Engineer: The target is UTP--glucose-1-phosphate uridylyltransferase from Pseudomonadota.

Target sequence: MKLNKAILPVAGLGTRFLPATKSIPKEMLPIVDTPLVEFAVDEAVDAGIEEIIFITSHTKIAIQEHFRRNIELEQKLLDAKKDYQVERINLGKYKDIKFSFVNQEVQLGLGDAIYQAKSLIRSDEFFCVLLADDLFYSKVGVTSQLVEKFKELGKSIIALNKVDSAETKKYGVIDPEKLENGIYKVNDIVEKPQSDPPSSLAVTGRYILSGEIMSILKDTKAGFGGEIQLTDAIKHMISSEGVFGLEYDGKKFDCGSKEGFIDANIFFAKKQNLIS

Starting minibinder: DDDDENSVTVRRPAFSLTASVDDDDRLTLILTYPRKDYDSSLDEEFEEALAKVERRFEALLRRRRRR

Structure prediction before any mutation:
């Protein structure tokens, strides 16, 4: 089974971070000195991903510029004898990575964003999805944890986190059947249940999905909030192929909110000894 | 460089550009490159390739509208 590709949807408006995101993609906002999107790319590359597919918009060229070398800036840093800074920006860690940028004209939801990559994903392969707003700190990257279990199961796997009952309204929530080693069979999945959630196991922004989901997404109608929801497409895939969940090991920061973004910055600043 | 019924691709040694239209008339532009081969020194080549893909795609869309 081949798992070489990751889709990173980065076309969101970032309205919770206005005015900063008026001119800067939210995924380029830094955790200390590293853009949020780079953490997700690093996690995917460390898991063995060979092609990174961004779903972008016309106005978000900063992400595209970040993931190509800037020869002029590198030369200026070399001339100033700042070799350490050159290594931080020359993208050497990505030397074997292929980047694809798919321009999304209209934001119709996460499911639609993923569907825009349909020409790059075969129906007989699997691919990862990483939402940069979910930032993880873990000994083994969460995507790598999913890949490990994918090698055993050969099926779609979604990352799960236990949340307080009040928080289930914010997430896709599964109806689980517990297996071994943090693995669940997903019997059902519900987007942002407003009452009576099927469990406290919430979907987080790390997925391994069958390429067959593209045909499901083609026919997926607008759901919660008027958007085409990935959760709704996964629900259809449960009956046709089966879906598993992994309760990952690690800490998550919700960098789609100001509070989570600040917490992540404090945490990583402490790790880097910039603050006490 | 490749074309088919619904897409145009302009290929260069360091990157490719594909413009396409689907059954719902949704337009997509895809830039693909290996990290090692594409950098800021190629801006002129990129702009030339983009102009070429845009011209060929416009012609494709005109033919599609006639059908």
């Amino acid at each position: 089974m081949k798992l070489n590709k990751a889709i990173l949807p980065v076309a969101g408006l970032g309205t919770r971070f206005l005015p900063a995101t008026k001119s800067i993609p939210k995924e380029m906002l830094p955790i200390v000195d590293t853009p949020l999107v780079e953490f997700a790319v690093d996690e995917a590359v460390d898991a063995g991903i060979e092609e990174i597919i961004f779903i972008t918009s016309h106005t978000k060229i900063a992400i595209q510029e970040h993931f190509r070398r800037n020869i002029e800036l590198e030369q200026k840093l070399l001339d100033a004898k700042k070799d350490y800074q050159v290594e931080r920006i020359n993208l050497g860690k990505y030397k074997d990575i292929k980047f694809s940028f798919v321009n999304q004209e209209v934001q119709l939801g996460l499911g639609d964003a993923i569907y825009q990559a349909k020409s790059l994903i075969r129906s007989d392969e699997f691919f990862c999805v990483l939402l940069a707003d979910d930032l993880f700190y873990s000994k083994v990257g969460v995507t790598s944890q999913l890949v490990e279990k994918f090698k055993e199961l050969g099926k779609s796997i979604i990352a799960l986190n236990k949340v307080d009952s009040a928080e289930t309204k914010k997430y896709g929530v599964i109806d689980p059947e517990k297996l071994e080693n943090g693995i669940y069979k997903v019997n059902d999945i519900v987007e942002k249940p407003q009452s009576d959630p099927p469990s406290s196991l919430a979907v987080t922004g790390r997925y391994i999905l069958s390429g067959e989901i593209m045909s499901i997404l083609k026919d997926t109608k607008a759901g919660f909030g008027g958007e085409i929801q990935l959760t709704d497409a996964i629900k259809h895939m449960i009956s046709s192929e089966g879906v598993f969940g992994l309760e990952y090991d690690g800490k998550k920061f919700d960098c789609g909110s100001k509070e989570g973004f600040i917490d992540a910055n404090i945490f990583f600043a402490k790790k880097q000894n910039l603050i006490s | 460089d490749d074309d088919d019924e619904n897409s145009v691709t302009v290929r260069r040694p360091a990157f490719s550009l594909t413009a396409s239209v689907d059954d719902d008339d949704r337009l997509t532009l895809i830039l693909t490159y290996p990290r090692k081969d594409y950098d800021s020194s190629l801006d002129e080549e990129f702009e030339e390739a983009l102009a070429k893909v845009e011209r060929r795609f416009e012609a494709l869309l005109r033919r599609r509208r006639r059908r």

Analyst: All structures and binding effects discussed here are inferred by computation, not measured.

Engineer: What does I30V do to the binder?

Analyst: It is expected to reduce affinity. I30, on the binder's fourth strand, rests against the target's V102 and L120, while valine reaches only V102. The missing methyl group probably leaves this hydrophobic patch less well covered. Binder R35 and S40 also lose hydrogen bonds, to target L91 and E72 respectively. The starting design remains the parent.

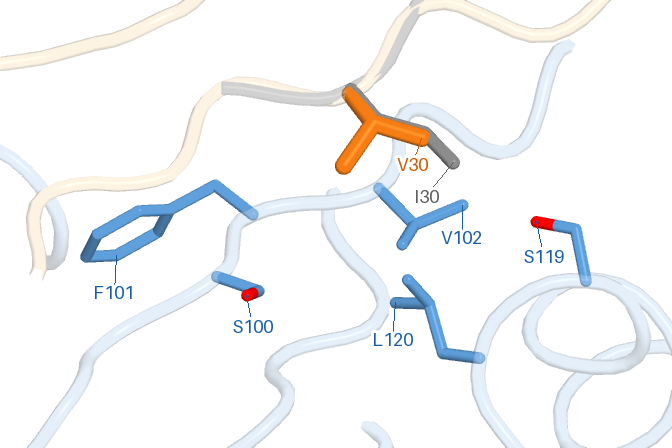
I30V near target V102 and L120, with the old side chain gray, the new one orange and target residues blue. Each close-up shows one of several predicted models, with close polar atoms joined by dashes; the discussion ignores those that don't recur across predictions.

Engineer: And L27P, on the same strand?

Analyst: That is a predicted loss, so it is dropped. L27 only grazes the target's N103 and E105, and proline makes no lasting contact. So little is lost directly that the backbone is the likelier cause: proline lacks an amide hydrogen and fits poorly in most strands.

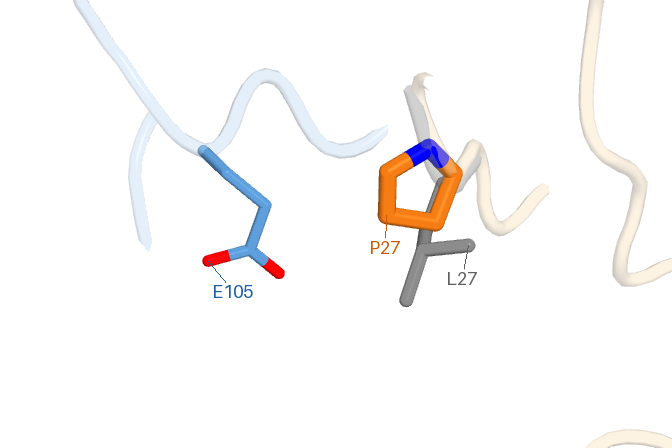
L27P beside target E105.

Engineer: How does Y33Q fare?

Analyst: The modelled interface deteriorates sharply, and the parent stays. Binder Y33, also on the fourth strand, lies against the target's F99 and F101 and hydrogen-bonds to the backbone of F67. Glutamine keeps the backbone pairing with F99, touches F101 and bonds to target Q64, but gives up the F99 packing and the F67 bond. A flexible amide seems a poor substitute for a ring among these phenylalanines.

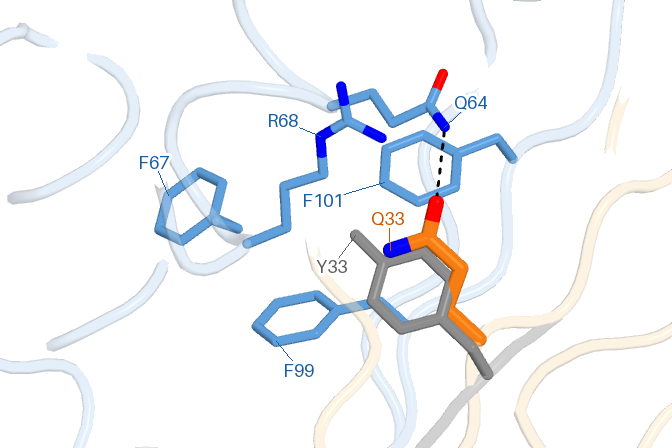
Y33Q among target Q64, F67, F99 and F101.

Engineer: What about the next residue along, with P34N?

Analyst: A predicted gain, and this design becomes the parent. Both residues merely brush the target's I97 and K98, so the contacts don't explain it. Removing proline may let the end of the strand settle more comfortably.

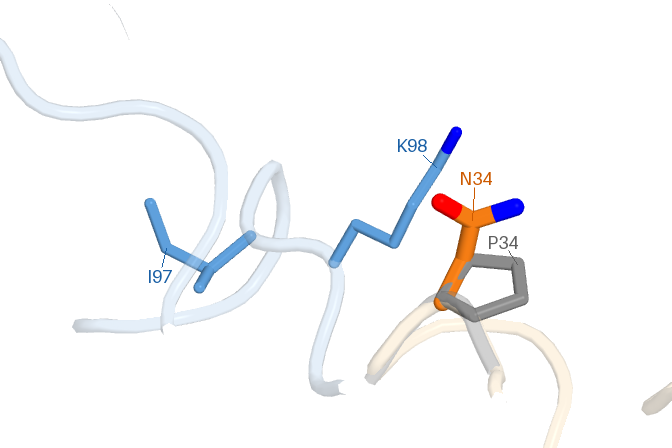
P34N next to target I97 and K98.

Engineer: What happens with T32F/S40R?

Analyst: A large predicted loss, with no reliable placement of the binder, so neither is kept. In the parent, the strand residue T32 touches target K98 and hydrogen-bonds to S100. The binder's loop residue S40 sits against target N70 and bonds to R69, I71 and E72. Both replacements are much bulkier and might crowd their sites, but their effects can't be separated.

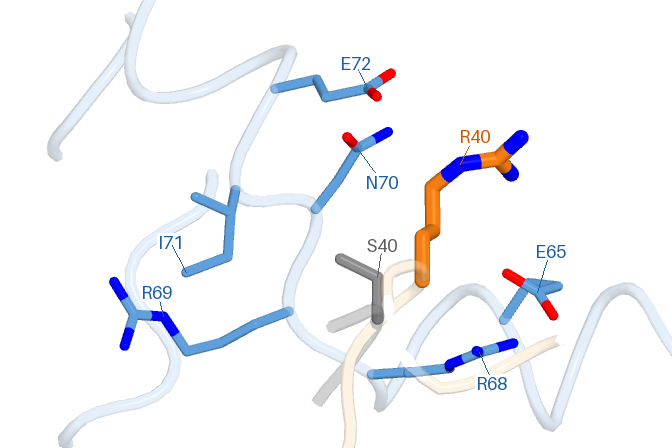
S40R by the target stretch from R68 to E72.

Engineer: And L27Q/L29Q?

Analyst: The modelled interface improves, making this the new parent. Binder Q27 has no persistent target contact, where leucine had very little, and Q29 retains leucine's backbone hydrogen bond with target N103. No new contact accounts for the gain. Polar side chains may suit these strand positions better than leucines with little to bury against, though neither mutation can be credited alone.

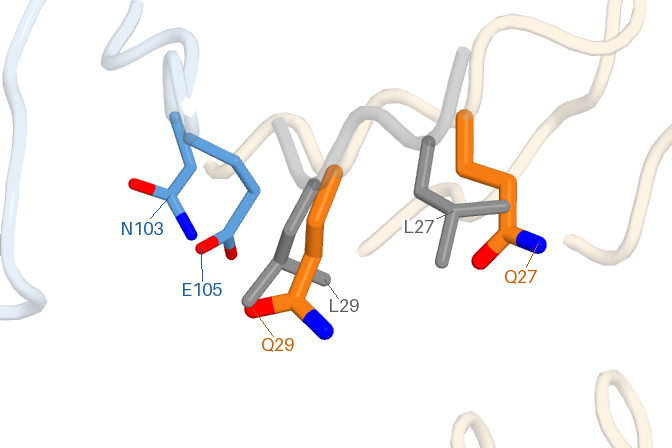
L27Q and L29Q near target N103 and E105.

Engineer: What is the effect of D22E?

Analyst: It is expected to reduce affinity substantially and is not carried forward. D22, on the binder's third strand, both lies against the target's K118 and forms a salt bridge with it. Glutamate keeps the bridge but loses the close packing. Contacts shift elsewhere too: binder R26 gains a bond to the backbone of target V106, while binder R35 loses touch with target R69 and N90. The longer side chain may nudge the binder out of position, although the local change hardly explains so large a loss.

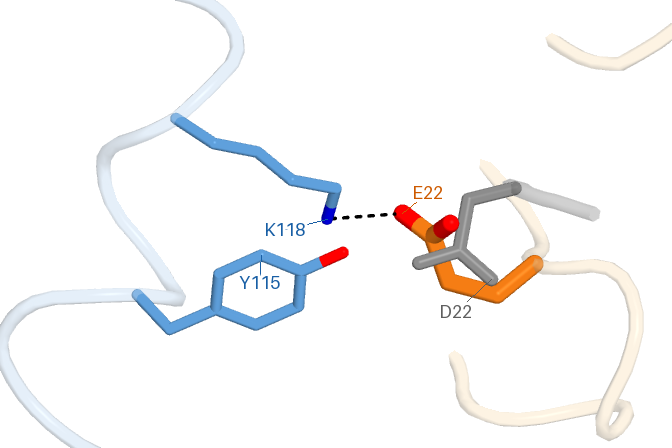
D22E with target Y115 and K118.

Engineer: How about R26P?

Analyst: The modelled interface deteriorates severely, leaving no dependable bound arrangement, and the parent stands. Binder R26, on the fourth strand, forms a salt bridge with the target's D112. Proline removes that charge and also constrains the backbone, and either could matter.

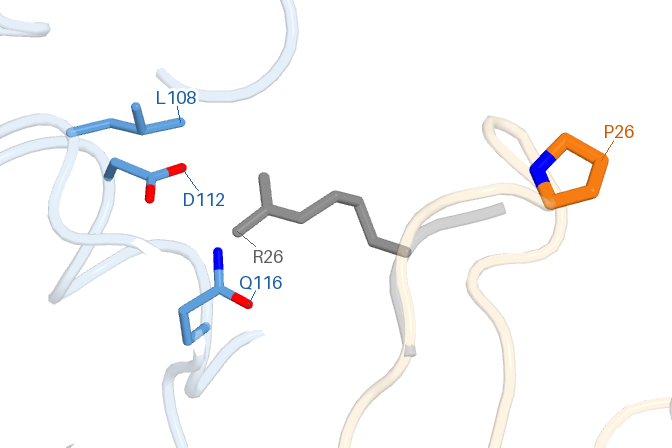
R26P, with the variant laid onto the earlier design's pose, near target L108, D112 and Q116.

Engineer: What comes of R35Y?

Analyst: It is expected to enhance affinity, and it is adopted into the parent. Binder R35, in the loop after the fourth strand, nestles against the target's L91, Y94, K95 and F99, but brings its positive charge close to target R69. Tyrosine keeps the backbone pairing with I97 and most of the packing, losing K95 but adding F67 and R68. Its hydrogen bond goes to the backbone of L91 instead of N90, and binder Y33 gains one to target Q64. A neutral ring plausibly fills this largely hydrophobic pocket without repelling the arginine at its rim.

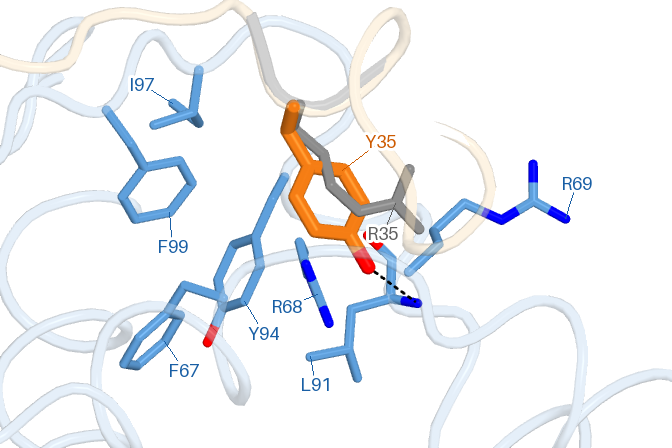
R35Y amid target F67, R68, R69, L91, Y94 and F99.

Engineer: And the combination R26D/Y33F?

Analyst: The predicted loss is large, so both are discarded. Binder D26 loses the salt bridge with target D112, whose charge it now shares, and holds no other contact. F33 still sits against the target's F99 and F101, and also F67 and R68, but has no hydroxyl to bond with Q64 and F67. Binder L31 loses its packing against Q64 and F101 as well. The charge reversal is a natural suspect, but this design alone can't assign the blame.

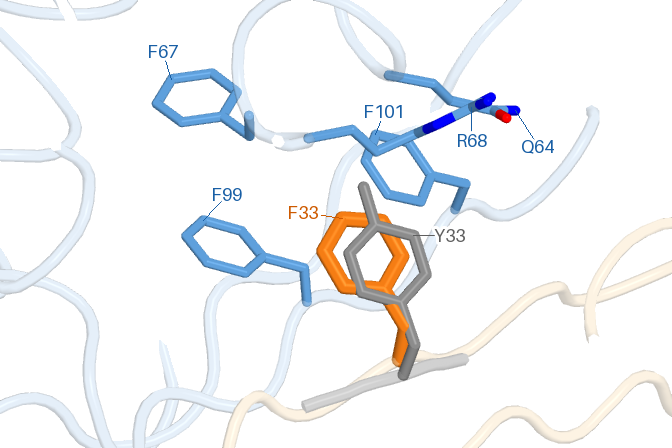
Y33F among target Q64, F67, R68, F99 and F101.

Engineer: What does S40A do by itself?

Analyst: Predicted affinity is about unchanged, and the parent keeps its serine. Alanine gives up the hydrogen bonds to target R69, I71 and E72, and only skims R68 and R69. Meanwhile binder Y38 picks up a backbone bond with R69. The loop appears able to compensate, so the serine's bonds look dispensable.

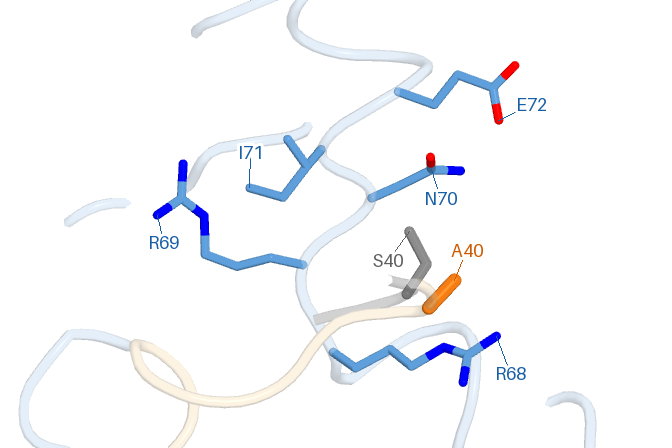
S40A alongside target R68, R69, I71 and E72.

Engineer: How does L31F/Y33F compare?

Analyst: The modelled interface holds about level, so the parent is retained. On the binder's strand, F31 does what leucine did, touching target Q64 and F101 and pairing with the F101 backbone. F33 loses the hydroxyl's bonds but stays against F99 and F101 and also meets R68. Unless F31 is masking a cost, the ring at position 33 matters more than its hydroxyl. That points further toward R26D as the trouble in R26D/Y33F.

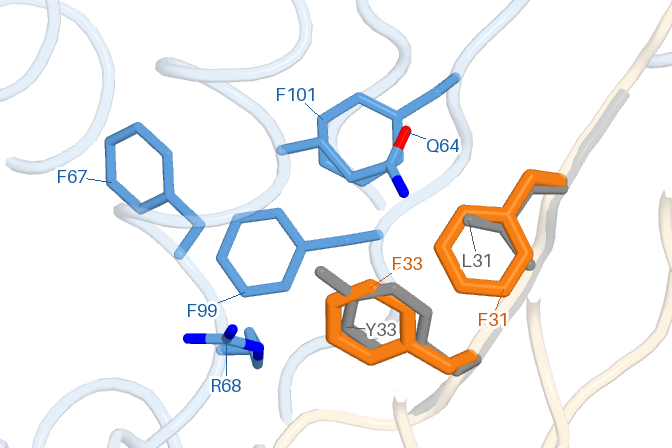
L31F and Y33F near target Q64, R68, F99 and F101.

Engineer: What about T28N?

Analyst: Affinity is expected to fall steeply, and no convincing complex emerges, so the mutation is dropped. Binder T28 has only glancing contact with the target's N103 and Q116, which doesn't explain the result. Threonine's branched side chain favors strands more than asparagine does, so it may help hold the fourth strand in shape.

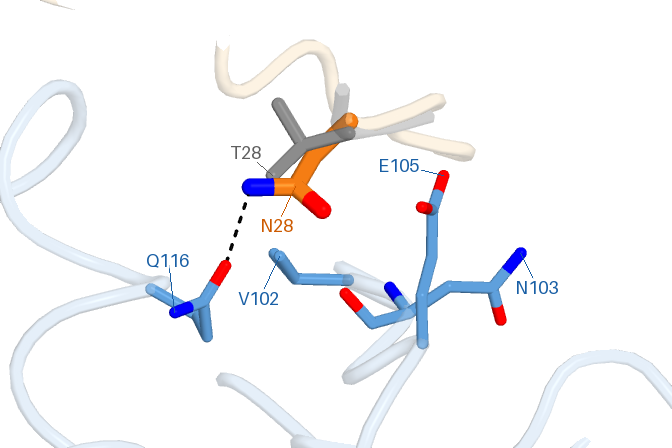
T28N near target V102, N103, E105 and Q116.

Engineer: And Y33H?

Analyst: A large predicted loss, without a trustworthy binding position, and the parent is unchanged. Histidine is aromatic, but smaller and more polar than tyrosine, and probably can't replace its packing against target F99 and F101. Taken with the glutamine and phenylalanine designs, this suggests the site prefers a larger, more hydrophobic ring.

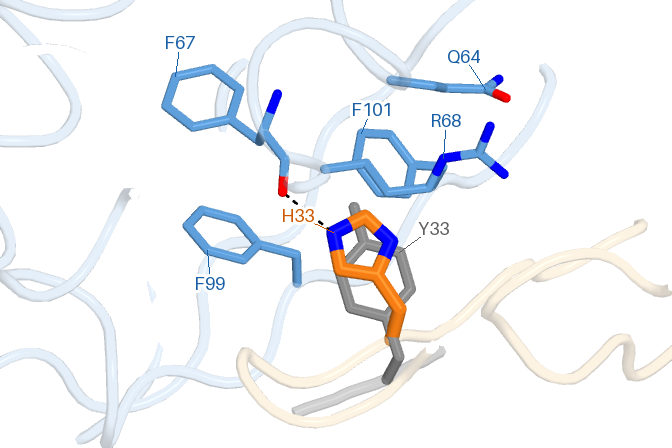
Y33H by target Q64, F67, F99 and F101.

Engineer: What happens with Y35D?

Analyst: The modelled interface deteriorates greatly, so tyrosine stays. Binder D35 makes no sustained target contact, forfeiting the pocket around F67, L91, Y94 and F99 and the backbone pairing with I97. Binder Y33 also loses hydrogen bonds to target Q64 and F67. A negative charge might seem to complement target R68 and R69, but aspartate is probably too short and polar for a pocket that accommodates arginine's long chain and prefers tyrosine's ring.

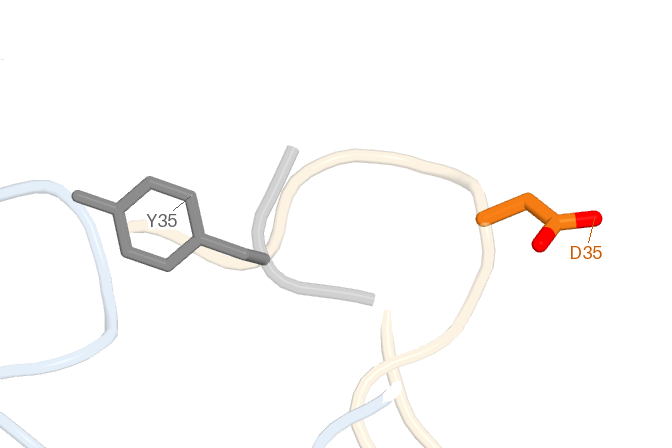
Y35D, with the old binder laid onto the new pose and no target residue close enough to be drawn.

Engineer: Which design comes out best overall?

Analyst: The one carrying L27Q/L29Q/P34N/R35Y. It shows a large predicted gain over the start, and its interface is modelled with confidence.

Final minibinder: DDDDENSVTVRRPAFSLTASVDDDDRQTQILTYNYKDYDSSLDEEFEEALAKVERRFEALLRRRRRR

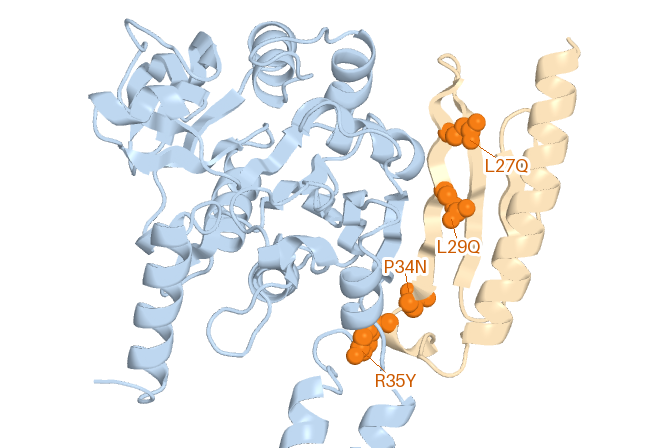
The whole final complex, with the target pale blue, the binder pale orange and side chains that differ from the start as orange spheres.

Engineer: So what does this target want from a binder?

Analyst: The predictions favor a strand running along the target's own, with binder residues 29, 31, 33 and 35 pairing through the backbone with target N103, F101, F99 and I97. They favor tyrosine, or probably phenylalanine, at binder position 33 against target F99 and F101, and tyrosine at 35 in the pocket beside R69. Binder I30 covers target V102 and L120, while binder D22 and R26 meet the opposite charges of target K118 and D112. The binder's D43 also bridges to target R68, though it is never varied.

Glutamines at binder positions 27 and 29 are favored as a pair, along with asparagine at 34 and threonine at 28. Alanine at 40 appears tolerated, as does phenylalanine at 31 alongside F33. The predictions argue against proline at 26, 27 or 34, shortening I30, lengthening D22, removing the positive charge at 26, combining bulky residues at 32 and 40, and putting smaller polar side chains at 33 or 35.